Client: A loop tryptophan stands out at this site on a bacterial DinB-like domain-containing protein. What suits the surface around it?

The target is: MTVYSSTKEFEGASFVKASFKGATIRFSDVSGMKMRSVDVDGLDIDSHDLFFGSLLVNGVDVVPLVDAELNRQFPGRELQKAQTPEGLREGWVAVQAAWQETVDSTPSELVDEHVPDEWSLAQTLRHLILATDAWLGGGILRRSQPFHEIGQIFSGAEEMGFDMSIFRTEPPSYQEVLAVRAERQQQVTDFLATATPELLAEERQNPWGGDDWRPSVGDCIRVILEEEWAHLRYIRRDLALLS

The starting minibinder is: MRNLLELIQALARGSSEEVRRELRENFPGADFQVENIIDKYKAKGVPVSEIFRILFIFFSRLPPS

Co-folded model of the target and the binder:
């Protein structure tokens, strides 16, 4: 099996009478590709930037259609864009209920299982702890070191200048993951109970550092909601493959 | 020498060719996607907050080095 990595050699390339059947493309840029007269049975696209652009399938931009269908599959997901305290509170209740369904329905023997190159359920919950710590703890509450040691840090964090000594090298027990997750969930719930339109409009700092972006309190909450829904979709997809 | 976050922030501010060269030299596995995301979405008028969000999702899914 040939592996192409860290290469721009296909930018602007033309493929005629070629087969990519069964190829895997990960962490790659296919923006602007034009595929004409192609067989697409079983093509599976999962994109980080889908909702910031367009995707034409037979001339139809399917991004709005995909968004609407995800909102049907995940009731309350549409509230991740809410601009009012009431909408954010309702959205938070909906996503926490949906997460609880997934946690409750997952057998204990699967919580550390992986689809290749994906996080397990336990790792996903640890990442949601990290996301809450960054955006609520660091951004909204301005804590100088907001991160719990069991947070699942992303690849590239050391290169971005983060102090990796904060994070535990041995994985925690699932019981600890659930306990820390529940405590962070309660912090978001408690904060949203006090939120007002004026509070949501207040300016905060980018929790990852620098002055280039100054999110509002509301922006920070909306990032938390997006992280919750996005990772719920990933883990439900992956658990279905593992079961 | 700037770390990856400092380079990303400099690109978002309307960086020089020296910033792009530093990114390519020191972070070759990420350089073209980072540049492409920033340039593409700045040109579309996407708020910087959303661009950084895309970048953090991108980094959260990178394979281990």
């Amino acid at each position: 099996m040939t592996v192409y990595s860290s290469t721009k050699e296909f930018e602007g390339a033309s493929f005629v009478k070629a087969s990519f059947k069964g190829a895997t493309i990960r962490f790659s840029d296919v923006s602007g590709m034009k595929m004409r007269s192609v067989d697409v049975d079983g093509l599976d696209i999962d994109s980080h930037d889908l909702f910031f652009g367009s995707l034409l399938v037979n001339g139809v931009d399917v991004v709005p259609l995909v968004d609407a269908e995800l909102n049907r599959q995940f009731p309350g997901r549409e509230l991740q864009k809410a601009q009012t305290p009431e909408g954010l509170r309702e959205g938070w209740v909906a996503v926490q209920a949906a997460w609880q369904e997934t946690v409750d329905s997952t057998p204990s023997e699967l919580v550390d299982e992986h689809v290749p190159d994906e996080w397990s359920l336990a790792q996903t919950l640890r990442h949601l702890i990290l996301a809450t710590d960054a955006w609520l703890g660091g951004g909204i509450l301005r804590r100088s070191q907001p991160f719990h040691e069991i947070g699942q840090i992303f690849s590239g964090a050391e290169e971005m200048g983060f102090d990796m000594s904060i994070f535990r090298t041995e994985p925690p027990s699932y019981q600890e993951v659930l306990a820390v997750r529940a405590e962070r969930q309660q912090q978001v719930t408690d904060f949203l109970a006090t939120a007002t339109p004026e509070l949501l409009a207040e300016e905060r700092q980018n929790p990852w550092g620098g002055d280039d972006w100054r999110p509002s309190v509301g922006d920070c909450i909306r990032v938390i909601l997006e992280e919750e829904w996005a990772h719920l979709r990933y883990i439900r997809r992956d658990l279905a493959l593992l079961s | 020498m700037r770390n990856l976050l400092e380079l990303i922030q400099a690109l978002a501010r309307g960086s020089s060719e020296e910033v792009r060269r530093e990114l390519r030299e020191n972070f070759p596995g990420a350089d073209f996607q980072v540049e492409n995301i920033i340039d593409k979405y700045k040109a579309k008028g996407v708020p910087v907050s959303e661009i950084f969000r895309i970048l953090f999702i991108f980094f959260s899914r990178l394979p281990p080095s």

Consultant: That is the target's W208, which meets the binder's L5 and F56. Every structure and binding effect discussed here is computed, not measured.

Client: For the first step, would you tag Q9R as better, worse or a tie?

Consultant: A predicted tie. In the binder's first helix, glutamine hydrogen-bonds to the backbone of target G209. Arginine also bonds to W208's backbone and touches G210 and D212, but binder R13 loses its salt bridge to D212, perhaps cancelling the gain.

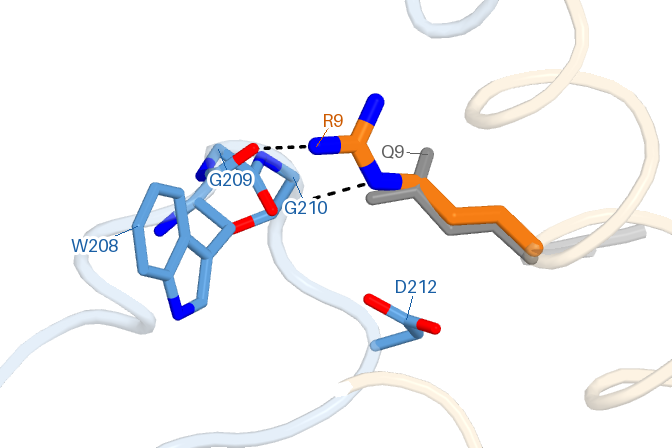
Q9R beside target W208, G209, G210 and D212, with the old side chain gray, the new orange and the target's residues blue. The close-ups each come from a single predicted structure, whose polar contacts are dashed; only those that persist from model to model count as bonds in the text.

Client: Does binding get worse or better with S60V?

Consultant: Neither, by prediction. Serine in the fourth helix only grazes target W119, H127 and F154. Valine rests against the latter two, but binder F59 leaves F154 and binder R61 loses its salt bridge to target E118.

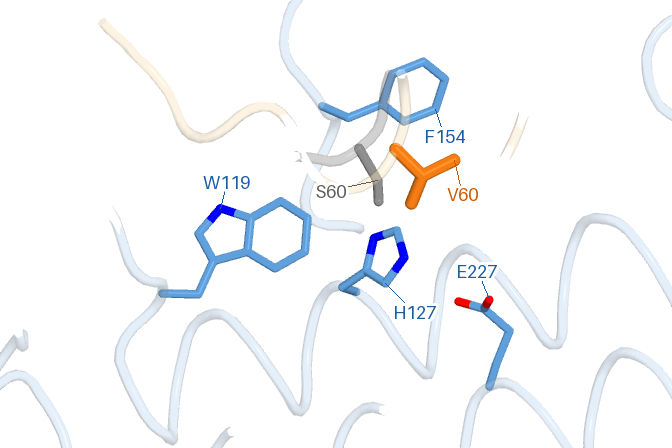
S60V with target W119, H127, F154 and E227.

Client: Should S49K bind worse than the start?

Consultant: No, it is expected to bind about the same. This fourth-helix swap trades a hydrogen bond to target W213 for a salt bridge to D219 while staying against W213, apparently an even exchange.

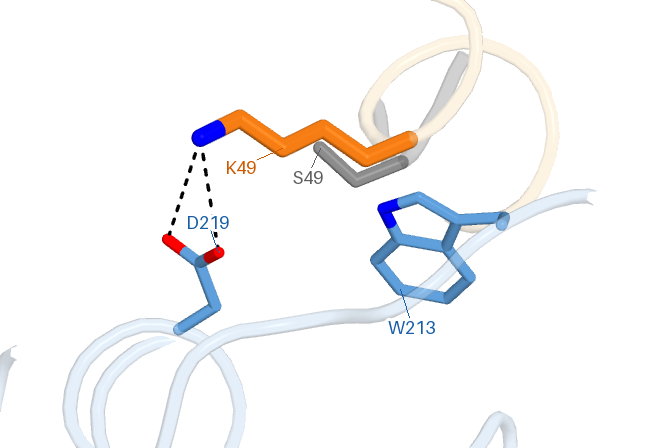
S49K with target W213 and D219.

Client: Is F59M predicted to be an improvement?

Consultant: No, roughly equal. Phenylalanine, also in the fourth helix, touches target F154 and M160. Methionine keeps only M160, suggesting that a flexible hydrophobic side chain reaching it can suffice.

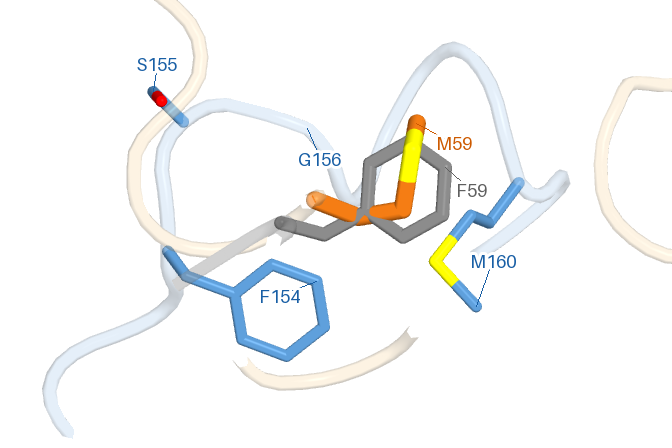
F59M with target F154 and M160.

Client: Does G29R reduce affinity?

Consultant: No, predicted affinity rises, and this becomes the working design. The loop glycine hardly reaches target S6, whereas arginine forms a salt bridge with target E159. That charge pairing plausibly explains the gain.

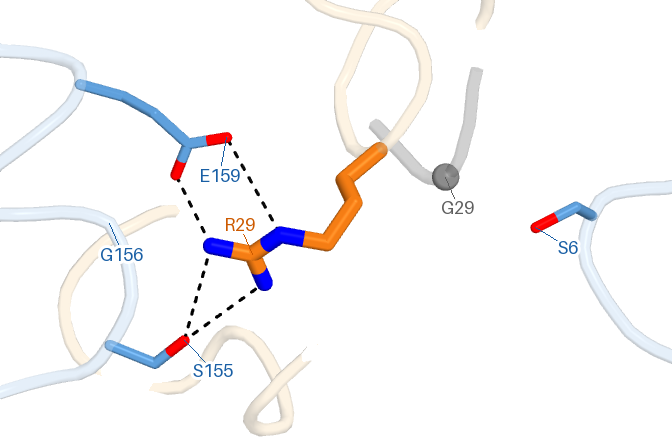
G29R with target S6 and E159.

Client: Can A30Y/F56W out-bind the working design?

Consultant: Yes, by a large predicted margin, and both swaps carry forward. The loop alanine has no steady contact; tyrosine lies against target F27 and G156 and hydrogen-bonds to S155 and G156's backbone. In the fourth helix, tryptophan keeps phenylalanine's contacts with target F154 and W208, and its larger ring adds A131, W135 and E227. Binder R29 loses its salt bridge, but fuller packing probably outweighs that. This step cannot divide the credit between the swaps.

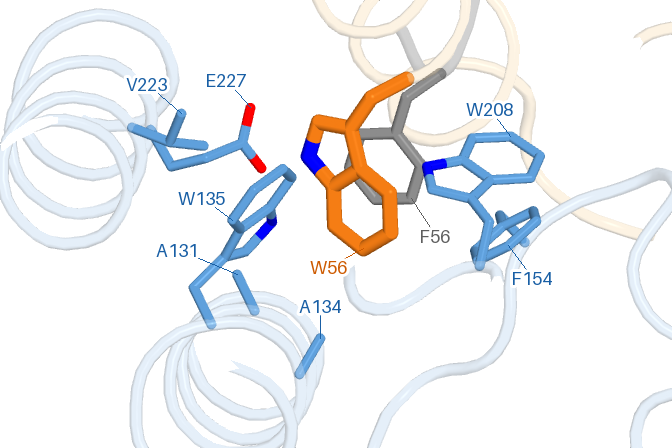
F56W with target A131, W135, F154, W208 and E227.

Client: Is F59R better, worse or a tie?

Consultant: Far worse, as modelled. Arginine keeps target F154 but loses M160, and binder N3 and Y30 lose hydrogen bonds to target M160 and S155 respectively. A charge seems poorly suited to this hydrophobic patch.

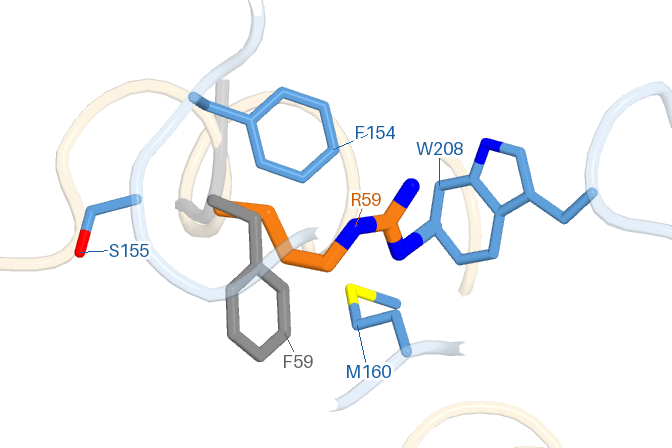
F59R with target F154, S155, M160 and W208.

Client: Which way does binding move with Q33N/E50M?

Consultant: Most likely neither way, the predictions say. In the third helix, the shorter asparagine preserves glutamine's packing and backbone hydrogen bond with target F27. In the fourth, methionine settles against target F52, which glutamate only brushes. Binder R53 loses that same contact, so the packing may simply be redistributed.

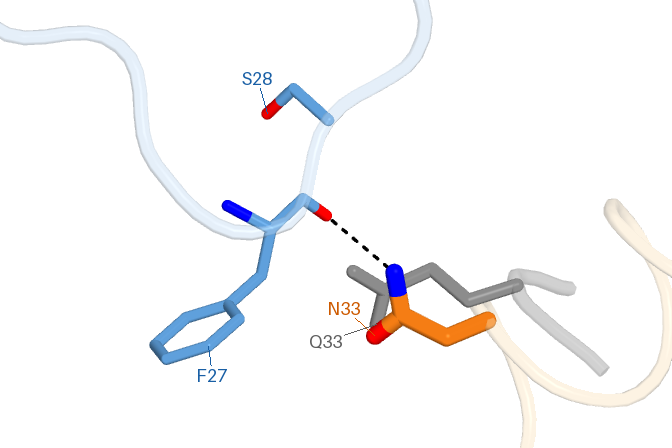
Q33N with target F27 and S28.

Client: Should Y30N bind worse than the working design?

Consultant: Yes, it is predicted to be far worse. Tyrosine's contacts with target F27, S155 and G156 disappear, and asparagine finds no lasting partner. It can form hydrogen bonds, but presumably lacks the ring's reach and surface. That supports Y30's importance without settling what binder W56 contributes.

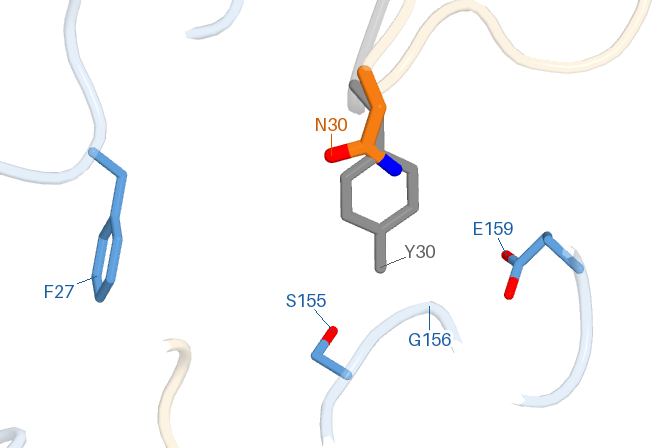
Y30N with target F27, S155, G156 and E159.

Client: Is R53V expected to be an improvement?

Consultant: No, about level. The fourth-helix arginine touches target F52 and forms a salt bridge with E226; valine meets target V223 instead. Hydrophobic contact may compensate, including binder V48 and L55 newly meeting target W213 and W208.

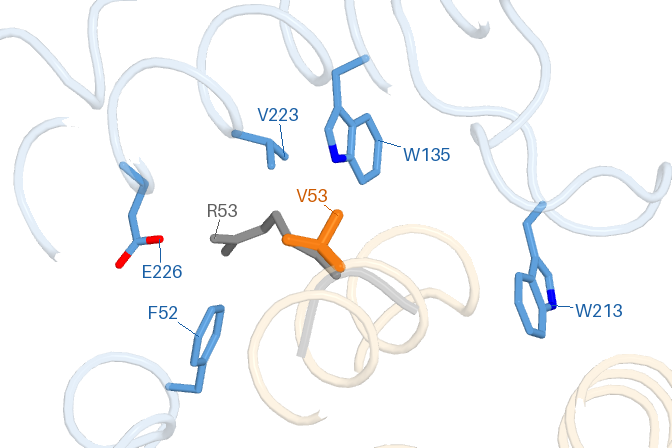
R53V with target F52, V223 and E226.

Client: Does F59D lower affinity?

Consultant: Yes, computed affinity falls sharply. Like arginine, aspartate retains target F154 but loses M160, and binder Y30 lets go of target F27 and S155. With both charges costly and methionine tolerated earlier, this position appears to need a hydrophobic side chain.

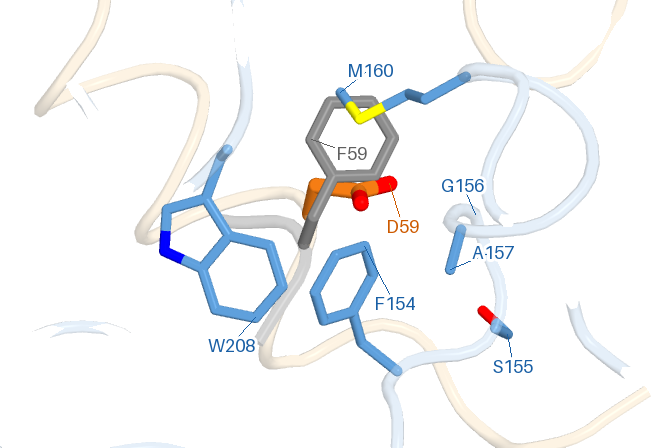
F59D with target F154, S155, M160 and W208.

Client: Can F32T out-bind the working design?

Consultant: No, it is predicted to fall short. The third-helix phenylalanine leans on target K8, which threonine scarcely reaches. A broad ring probably covers the lysine's hydrocarbon stem better.

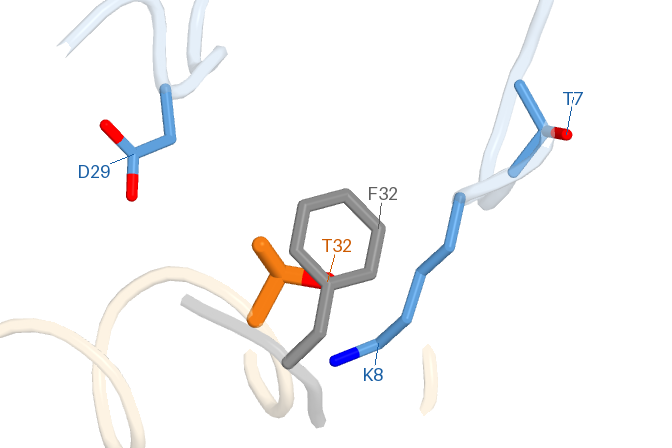
F32T with target T7, K8 and D29.

Client: How would you tag L5M?

Consultant: A computed tie. Leucine and methionine both span target M160 and W208 from the first helix, consistent with their similar size and greasiness. A new hydrogen bond from binder S60 to target E227 brings no evident benefit.

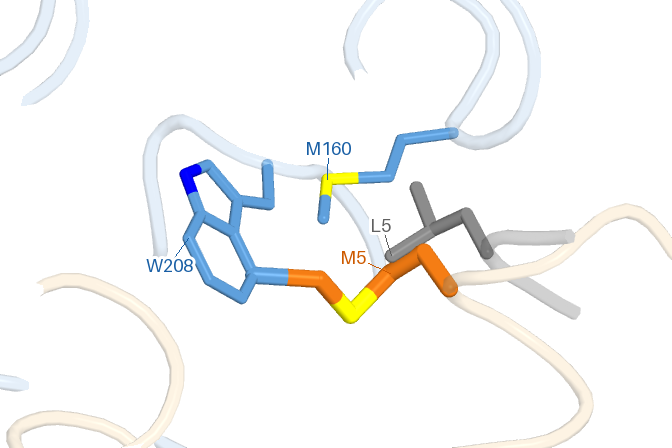
L5M with target M160 and W208.

Client: Does binding get worse or better with the binder's F52L?

Consultant: Better, by prediction, so it joins the working design. This fourth-helix phenylalanine touches target W213, while leucine touches both W208 and W213. Binder L55 also gains target W208, and binder W56 gains target P207. The smaller side chain may let the helix nestle against that loop.

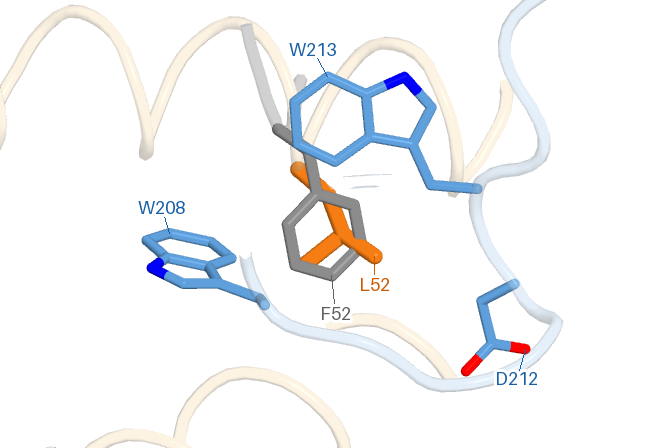
F52L with target W208, D212 and W213.

Client: Should F32Y/I57N bind worse than the working design?

Consultant: Yes, modelled binding is weaker. Tyrosine keeps the ring contact with target K8. In the fourth helix, asparagine exchanges isoleucine's packing against target F52 for a hydrogen bond to E226, while binder I8 and L52 lose target W208. Lost hydrophobic contact may be the cost, though neither swap is tested alone.

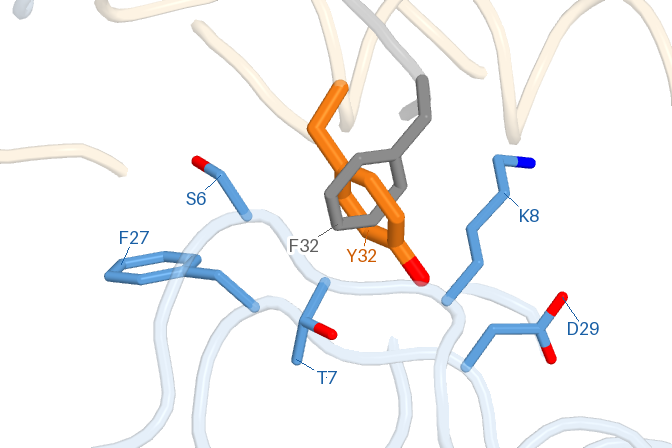
F32Y with target S6, T7, K8, F27 and D29.

Client: Which design comes out best overall?

Consultant: G29R/A30Y/F52L/F56W, predicted to bind far better than the start.

Its sequence is: MRNLLELIQALARGSSEEVRRELRENFPRYDFQVENIIDKYKAKGVPVSEILRILWIFFSRLPPS

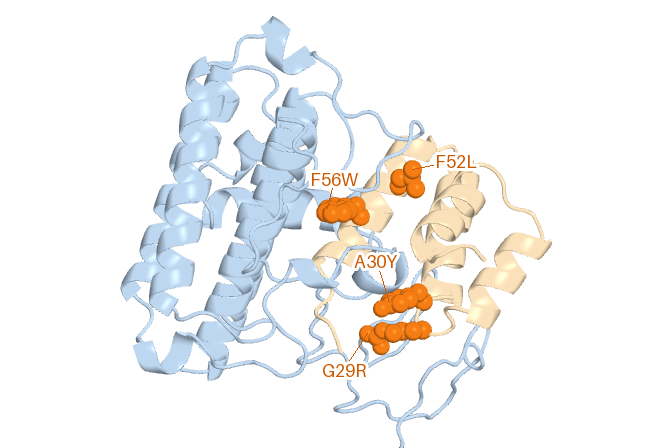
The final complex, with the target pale blue, the binder pale orange and the side chains that differ from the start as orange spheres.

Client: What does this target want from a binder?

Consultant: The predictions favor a hydrophobic face on the binder's fourth helix: leucine at 52 against target W208 and W213, and phenylalanine or methionine at 59 against target M160. They favor tryptophan at 56, among target W135, F154 and W208, together with tyrosine at 30, which packs and hydrogen-bonds at target F27, S155 and G156. Arginine is preferred to glycine at 29, although it ends up against target F27 without its salt bridge, and a ring at 32 suits target K8.

Binder positions 5, 9, 33, 49, 50, 53 and 60 tolerate the swaps tried, without gain. The predictions argue against either charge at 59, small polar residues at 30 or 32 and, less certainly, a polar residue at 57.